Scientist: Let's start with the surface the binder covers. The target is an aspartate/glutamate racemase family protein from Chelonobacter oris, and the patch in question is mostly nonpolar: helix residues rich in alanine and leucine beside a strand of leucines, with a few polar or charged groups around them. The binder is a nanobody, numbered straight along its chain.
Target sequence: MKTIGVIGGMSPESTALYYSKINRGVNLYLGKNHSADLLLHSVDFETIVELQKNGEWVQAGQLLAQSAVMLEKMGADGLLLAA
Starting nanobody: QVQLQESGGGLVQAGGSLRLSCAASGHTFFFIGMGWFRQAPGKEREFVGAINLFLGRKSYADSVKDRFTISRDNAKNTVYLEMNNLKPEDTAVYYCAASDFFVKVGFNPDDMQYWGQGTQVTVSS

In silico complex, binder last:
């Protein structure tokens, strides 16, 4: 996997931890100064929270699917949902 | 916490069909992948098939790709495994699994974060 696409922002704080873990993992595997080739779409957390509270799972899924499509078009070879 | 519950297993004669269901509940975030693994007695758990829930892309093990179909209910956190033309070698415990990780080739069990309890499928000759 060359470029990692990350759907994040749920929460912003957990996404920051994923970012660090992904880069640390890549560096441990490859050594030297290697880090992840990474694309991140950090969604607005409140939008997701409201949809979850109202049970609007179809709409939440559609928003995340839009992020997934965008990341794939930008060159992501795999996707990770950072939640 | 996330819970996965399989249903639909049972005894079927060779050539027959079964449909397995996997319902996901109890979590506040979404999986990227859901799929099926199986484990026959004395063997390692092996990949059967998976679907990317956002892109709709499906992948299958070569041994089942012409006989098994994965689908999902867009209104629910449920995926299905339609198994047709069943053979005795399909006998196994079938596990639903979910991942926040998508791989364009199949999944290893180590890639999955959530597992169901399993449902027995037995295909008699």
């Amino acid at each position: 996997m060359k470029t990692i696409g990350v759907i994040g922002g749920m929460s912003p704080e957990s996404t920051a931890l994923y970012y660090s873990k992904i880069n640390r993992g890549v560096n441990l595997y490859l050594g030297k100064n290697h880090s992840a080739d990474l694309l991140l779409h950090s969604v607005d957390f409140e939008t997701i929270v409201e949809l979850q509270k109202n049970g609007e799972w179809v709409q939440a899924g559609q928003l995340l699917a839009q992020s997934a499509v965008m990341l794939e078009k930008m060159g992501a070879d795999g996707l990770l949902l950072a939640a | 916490q996330v819970q996965l519950q399989e249903s639909g297993g049972g005894l079927v004669q060779a050539g027959g069909s079964l449909r397995l269901s996997c319902a996901a509940s109890g979590h506040t975030f979404f999986f990227i992948g859901m799929g099926w693994f199986r484990q026959a007695p004395g063997k390692e758990r092996e990949f059967v098939g998976a679907i990317n829930l956002f892109l709709g892309r499906k992948s299958y093990a070569d041994s089942v790709k012409d006989r098994f179909t994965i689908s999902r209910d867009n209104a629910k956190n449920t995926v299905y495994l339609e198994m047709n033309n069943l053979k005795p070698e399909d006998t196994a415990v079938y596990y639903c699994a979910a991942s926040d990780f998508f791989v364009k080739v199949g999944f290893n069990p180590d890639d999955m974060q959530y597992w169901g309890q399993g449902t027995q499928v037995t295909v008699s000759s």

Colleague: Everything here, structures and outcomes alike, is computed by a model rather than measured, so whether any candidate really binds is unknown. At the start, CDR1 and CDR2 lie over the target's helices, around Trp57, Leu64 and Ala68, while CDR3 runs along the strand at Leu79 to Leu81.

Scientist: The first candidate is Ile32Tyr, in CDR1. The old isoleucine rests against the target's Leu79. Is the substitution enhancing, neutral or detrimental for interface affinity?

Colleague: Detrimental, by a large predicted margin, so the starting design remains the incumbent. The model finds no reliable placement for Tyr32. Its larger, partly polar side chain probably suits this leucine-lined spot poorly.

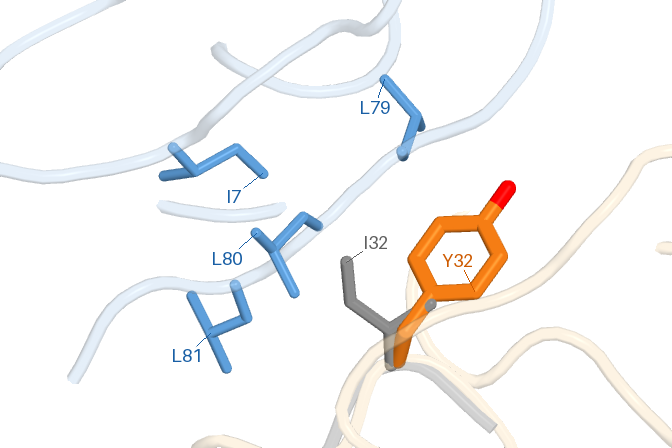
Ile32Tyr in close-up, with the old side chain in gray, the new one in orange and the target's Ile7, Leu79, Leu80 and Leu81 in blue. These views use one predicted model apiece and draw its polar contacts as dashes; the description keeps to bonds found in a majority of the models.

Scientist: Next is Phe102Trp in CDR3. Phe102 pairs with the target's Leu79 through a backbone-to-backbone hydrogen bond. What would you expect the change to do to the strength of binding, if anything?

Colleague: Probably strengthen it; the predicted gain is plain, and Trp102 is carried forward in the new incumbent. The backbone bond to Leu79 is unchanged. The binder's His27 now touches the target's Trp57, but that shift hardly explains the gain by itself.

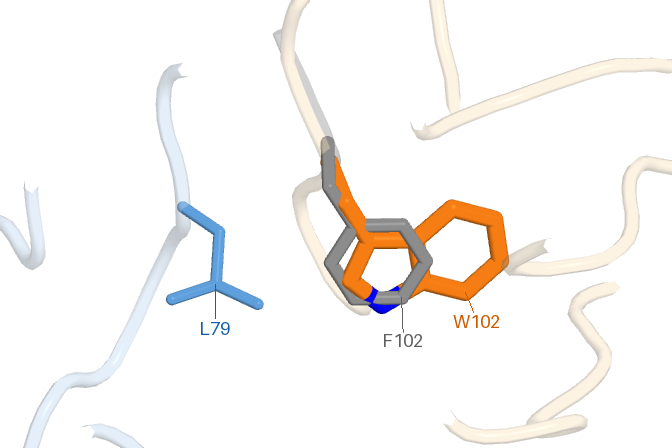
Phe102Trp in close-up, with the target's Leu79.

Scientist: Back to position 32, now with Ile32Ala. In the incumbent, Ile32 touches the target's Leu79, Leu80 and Leu81. Is complex formation favoured or disfavoured?

Colleague: Disfavoured, plainly, in the model's estimate, and the incumbent stays. Ala32 keeps only a faint touch on Leu79. Nearby, His27 loses Trp57, and Phe54 trades Ile7 for Leu81. The likely reason is size: alanine is too small to cover the leucines.

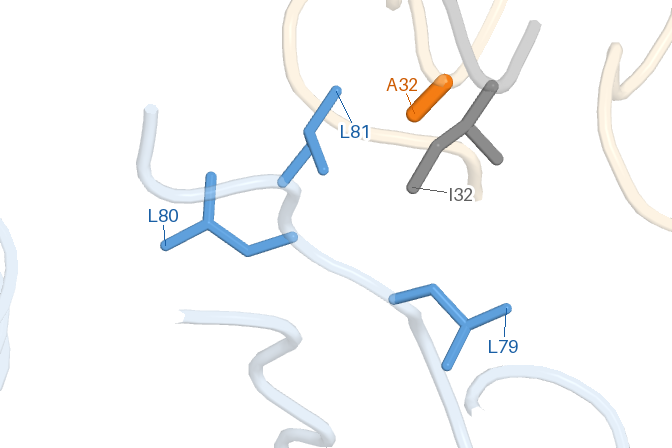
Ile32Ala in close-up, with the target's Leu79, Leu80 and Leu81.

Scientist: The next candidate pairs Leu55Ile in CDR2 with Trp102Phe, which restores the original residue in CDR3. Leu55 lies against the target's Ala68, Val69, Glu72 and Leu79; Trp102 holds the backbone bond to Leu79. I need a binder at least as good as the incumbent. Does this clear the bar?

Colleague: No, it is predicted to fall plainly short, and the incumbent stays. Ile55 no longer reaches Leu79, though Phe102 keeps the backbone bond. The differently branched side chain at 55 may fit less well, but losing Trp102 could matter as much, and the pair can't be separated.

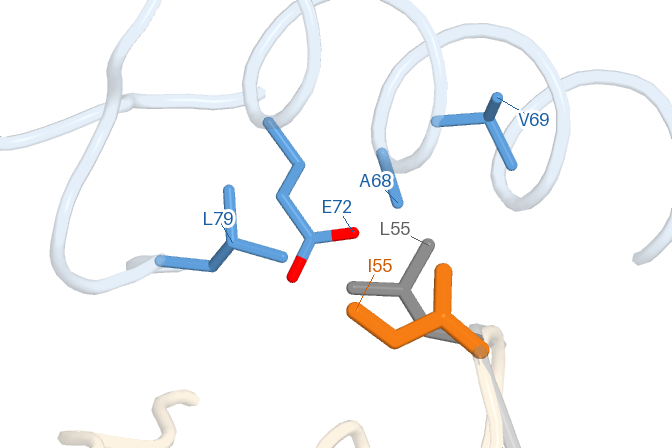
Leu55Ile in close-up, with the target's Ala68, Val69, Glu72 and Leu79.

Scientist: Now Phe54Trp plus Trp102Ile. Phe54, in CDR2, sits among the target's Ile7, Leu64, Ala65 and Ala68, and Trp102 still has its backbone bond to Leu79. What verdict would you give it?

Colleague: Unfavourable: predicted binding drops a long way, and the incumbent stays. Neither new residue gets a trustworthy placement. Tryptophan may be too bulky for the space at 54, but the fault can't be assigned to either substitution.

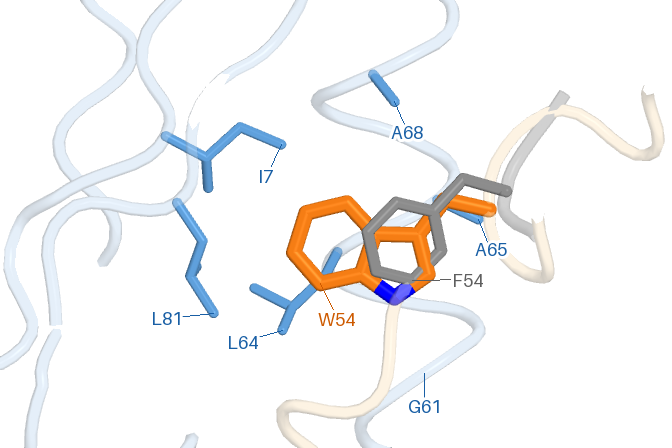
Phe54Trp in close-up, with the target's Ile7, Gly61, Leu64, Ala65, Ala68 and Leu81.

Scientist: Then Phe54Thr alone, with the same old contacts: Ile7, Leu64, Ala65 and Ala68. Is this candidate a stronger binder than the incumbent?

Colleague: No, much weaker by prediction, so Phe54 stays. Once more the model offers no dependable position for the new residue. Threonine is smaller and partly polar, probably a poor filling for a nonpolar pocket.

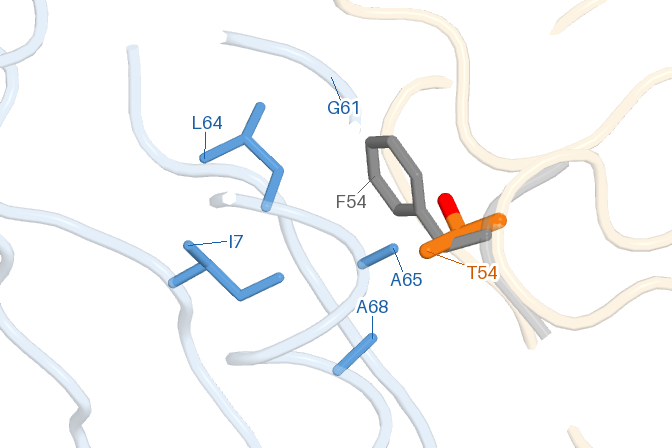
Phe54Thr in close-up, with the target's Ile7, Gly61, Leu64, Ala65 and Ala68.

Scientist: Phe54Leu plus Asp100Asn comes next. Phe54 has the contacts just listed; Asp100, in CDR3, shares a backbone-to-backbone hydrogen bond with the target's Leu81. Enhancing, neutral or detrimental?

Colleague: Enhancing, with a plain predicted gain; both substitutions are carried into the new incumbent. Leu54 keeps Leu64, Ala65 and Ala68 but gives up Ile7. Asn100 retains the backbone bond, and its side chain adds hydrogen bonds to Tyr18 and to the backbone of Leu81. Those added bonds may help, though the shares of the two changes are unknown.

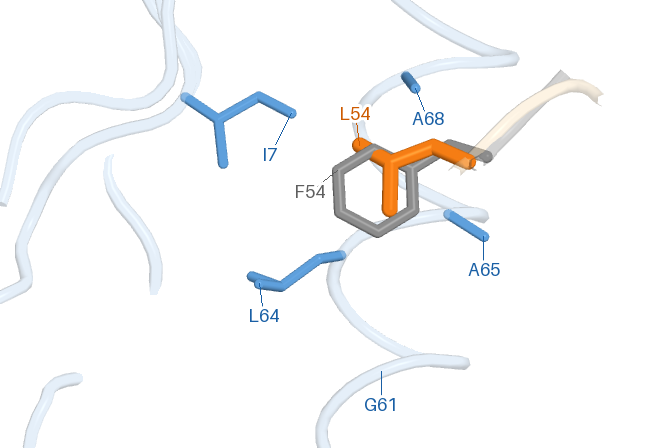
Phe54Leu in close-up, with the target's Ile7, Gly61, Leu64, Ala65 and Ala68.

Scientist: Now Asn100Trp plus Phe101Val, neighbours in CDR3. Asn100 has the bonds you just described, and Phe101 rests on the target's Leu80. What should this do to the strength of binding?

Colleague: Probably weaken it, to a plain degree, and the incumbent stays. Trp100 keeps only the backbone bond to Leu81, while Val101 still meets Leu80. Ile32 also loses Leu80 and Leu81. The missing side-chain hydrogen bonds are one plausible cost; the smaller residue at 101 is another.

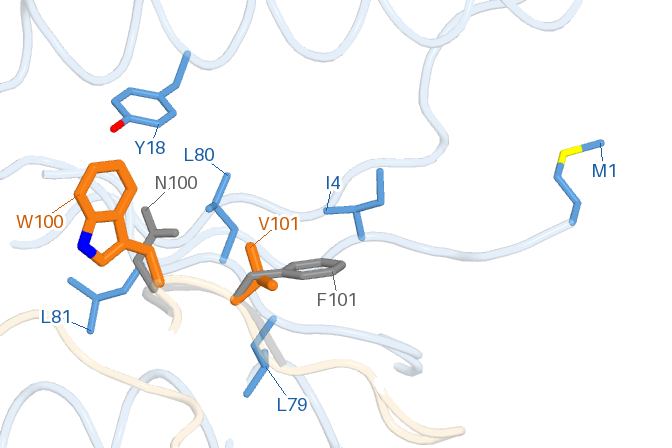
Asn100Trp and Phe101Val in close-up, with the target's Met1, Ile4, Tyr18, Leu79, Leu80 and Leu81.

Scientist: Ile32Leu plus Leu55Tyr. Ile32 touches Leu79, Leu80 and Leu81, and Leu55 now lies on Ala68 and Val69. Is formation of the complex favoured or disfavoured?

Colleague: Strongly disfavoured, according to the model; the incumbent stays. Leu32 keeps all three leucines. Tyr55 gains a hydrogen bond to Glu72 but leaves Val69, and Leu54 loses Ala68. The larger, more polar tyrosine may disturb the nonpolar packing, though Leu32 can't be cleared.

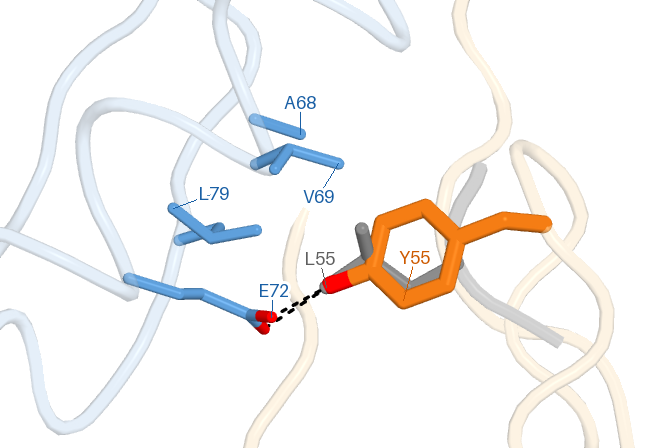
Leu55Tyr in close-up, with the target's Ala68, Val69, Glu72 and Leu79.

Scientist: Asn100Met plus Trp102Val. Asn100 bonds to Tyr18 and Leu81; Trp102 has its backbone bond to Leu79. Is it at least as good as the incumbent?

Colleague: Yes, it is predicted to match it, but with no gain the incumbent stays. Met100 drops the side-chain hydrogen bonds and keeps the backbone one. Val102 keeps its backbone bond and also rests on Leu79, while Phe101 adds Gly78 and Leu79. The extra nonpolar contact may offset the lost bonds.

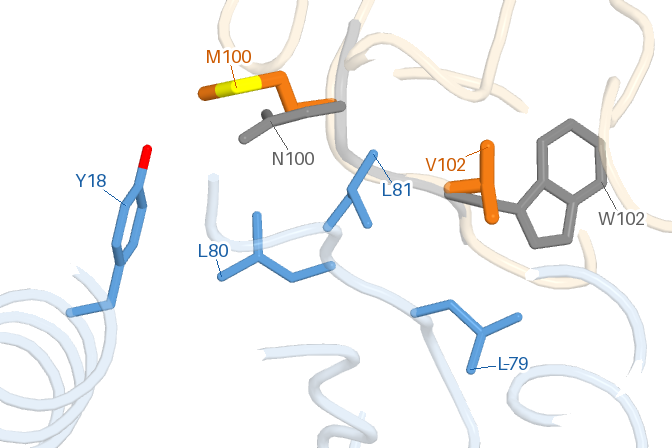
Asn100Met and Trp102Val in close-up, with the target's Tyr18, Leu79, Leu80 and Leu81.

Scientist: Val103Arg plus Asn108Arg, both in CDR3. Val103 only grazes the target's Asp77 and Gly78, and Asn108 has no steady contact. Your verdict?

Colleague: Favourable: predicted binding rises by a large margin, and both arginines join the incumbent. Yet Arg103 still only skims Met1, Asp77 and Gly78, and Arg108 touches nothing steadily. Positive charge near the acidic Asp77 might help, but the contacts don't account for so large a gain or divide it between the two.

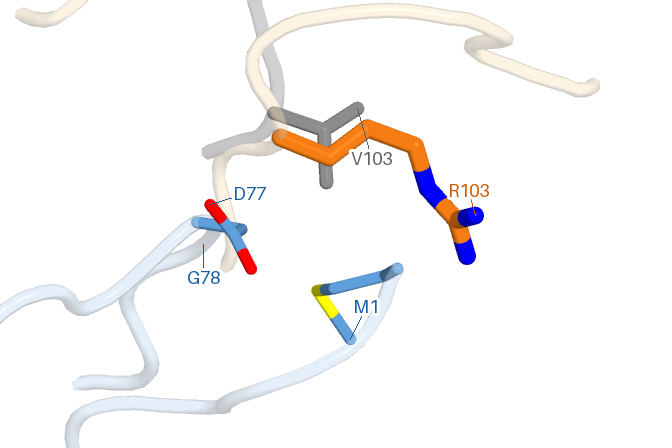
Val103Arg in close-up, with the target's Met1, Asp77 and Gly78.

Scientist: Arg57Thr, in CDR2. Arg57 forms a salt bridge with the target's Glu72. Is the candidate stronger than the incumbent?

Colleague: No, equivalent by prediction, so the incumbent stays with Arg57. Thr57 makes no steady contact with the target. The salt bridge seems to add little here, perhaps because freeing both charges from water offsets its benefit.

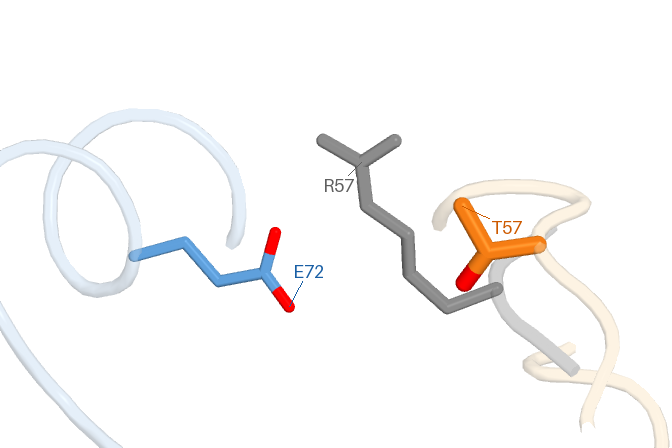
Arg57Thr in close-up, with the target's Glu72.

Scientist: Phe30Gly plus Met34Val, both in CDR1. Phe30 lies against the target's Leu81 and Ala83; Met34 has no steady contact. Which way does affinity go?

Colleague: The model calls it detrimental, plainly so, and the incumbent stays. Gly30 barely meets Leu81 and Ala83, Val34 touches nothing, and Ile32 loses Leu80 and Leu81. Glycine has no side chain to cover this nonpolar edge, which is a likely cause, though Met34Val may contribute.

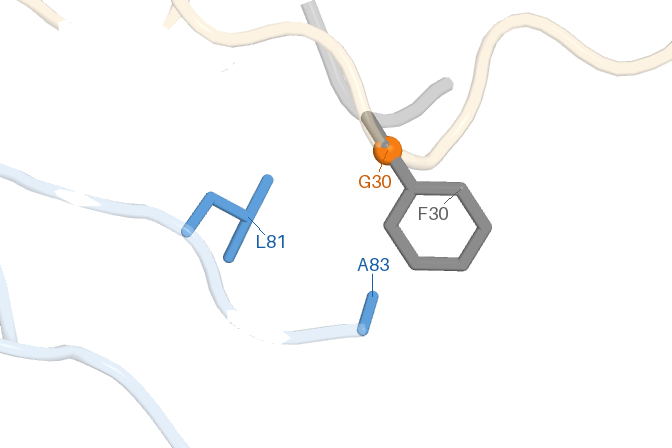
Phe30Gly in close-up, with the target's Leu81 and Ala83.

Scientist: Phe29Ile plus Arg57Tyr. Phe29, in CDR1, touches the target's Trp57, Ala60 and Leu64; Arg57 has the salt bridge to Glu72. What would you expect for binding strength?

Colleague: Probably a plain weakening, so the incumbent stays. Ile29 keeps all three contacts, and Tyr57 both hydrogen-bonds to Glu72 and rests against it, while Leu55 loses Glu72. Losing the salt bridge is an unlikely culprit, given Arg57Thr. Losing the aromatic ring at 29 is possible, but the contacts don't settle it.

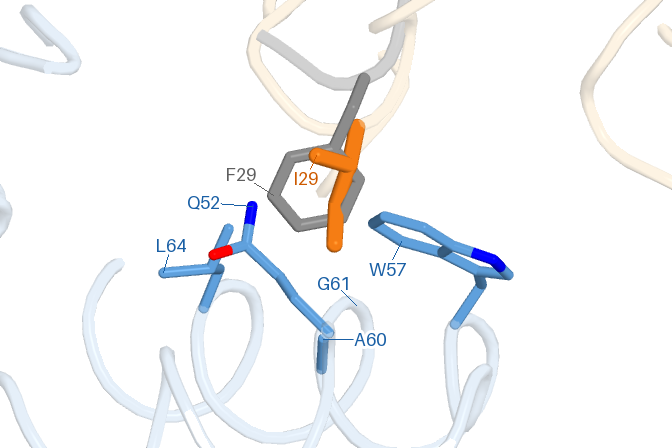
Phe29Ile in close-up, with the target's Gln52, Trp57, Ala60, Gly61 and Leu64.

Scientist: Ile32Phe plus Asn100Val. Ile32 sits on Leu79, Leu80 and Leu81; Asn100 bonds to Tyr18 and Leu81. Does the model favour the complex?

Colleague: No, it is heavily disfavoured in the prediction, and the incumbent stays. Neither new residue is placed with confidence. Phenylalanine may be too large at 32, and valine cannot replace asparagine's side-chain hydrogen bonds; either could be responsible.

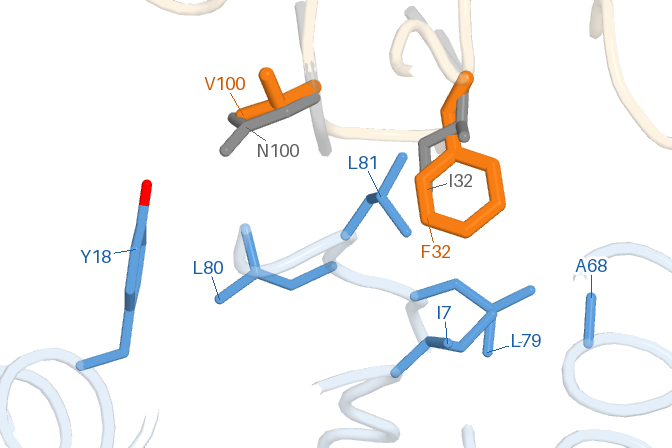
Ile32Phe and Asn100Val in close-up, with the target's Ile7, Tyr18, Ala68, Leu79, Leu80 and Leu81.

Scientist: Ile32Asp, alone, against the same three leucines. Does it clear the incumbent's bar?

Colleague: No, it is predicted to fall plainly short, and Ile32 stays. Asp32 only brushes Leu79, Leu80 and Leu81. A negative charge is poorly suited to a nonpolar surface, which probably explains the loss.

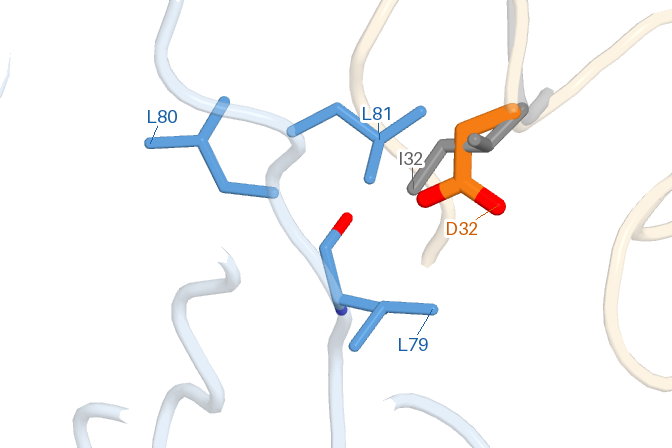
Ile32Asp in close-up, with the target's Leu79, Leu80 and Leu81.

Scientist: Last, Arg57Ser plus Phe101Trp. Arg57 has its salt bridge to Glu72, and Phe101 touches the target's Met1, Leu79 and Leu80. Verdict?

Colleague: Unfavourable, with a plain predicted drop. Ser57 loses contact, while Trp101 keeps its neighbours and adds Ile4. More contact without a better result may mean the larger ring fits awkwardly, but the contacts don't show that, and Ser57 is not excluded.

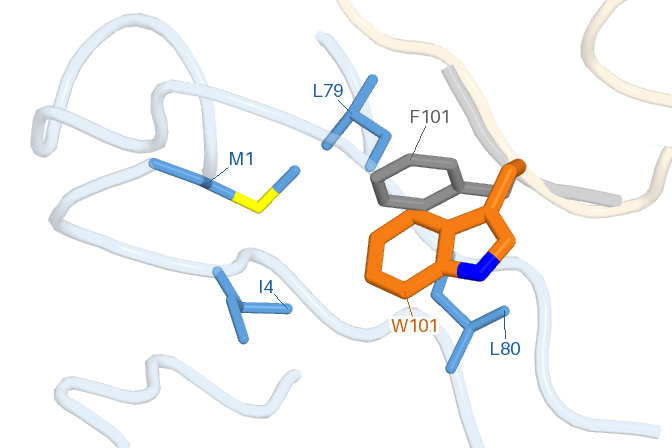
Phe101Trp in close-up, with the target's Met1, Ile4, Leu79 and Leu80.

Scientist: So which design stands at the end?

Colleague: The one carrying Phe54Leu, Asp100Asn, Phe102Trp, Val103Arg and Asn108Arg, predicted to be far better than the start.
Final nanobody: QVQLQESGGGLVQAGGSLRLSCAASGHTFFFIGMGWFRQAPGKEREFVGAINLLLGRKSYADSVKDRFTISRDNAKNTVYLEMNNLKPEDTAVYYCAASNFWRKVGFRPDDMQYWGQGTQVTVSS

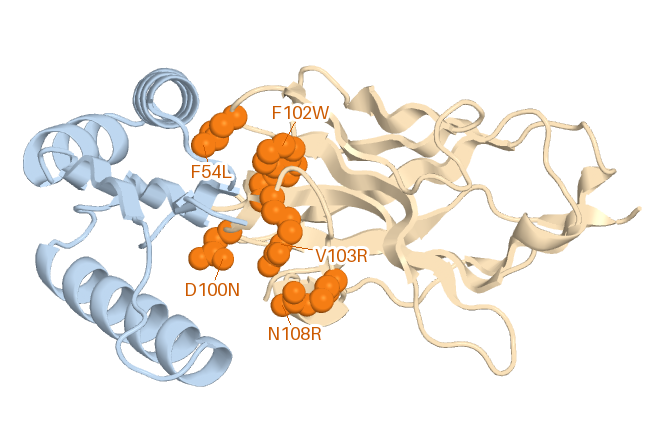
The whole final complex, target in pale blue and binder in pale orange, with the side chains that differ from the start as orange spheres.

Scientist: What does this target want from a binder?

Colleague: The predictions favor a nonpolar core with close limits on size. Position 32, facing Leu79 to Leu81, does best with isoleucine: alanine, aspartate and tyrosine each lose on their own. Position 54, over Leu64, Ala65 and Ala68, wants a nonpolar side chain such as leucine or phenylalanine; avoid threonine, and be wary of tryptophan. Leucine at 55 and phenylalanine at 29, 30 and 101 are the safer choices, though their replacements were tried only in pairs.

Along the strand, keep the backbone bonds from 100 and 102. Asparagine at 100 adds side-chain bonds, but methionine there, paired with valine at 102, comes out level, so neither asparagine nor tryptophan is strictly required. Arg57 looks dispensable, since threonine does as well. Arginines at 103 and 108 bring a large predicted gain together, but which one matters, and why, remains open.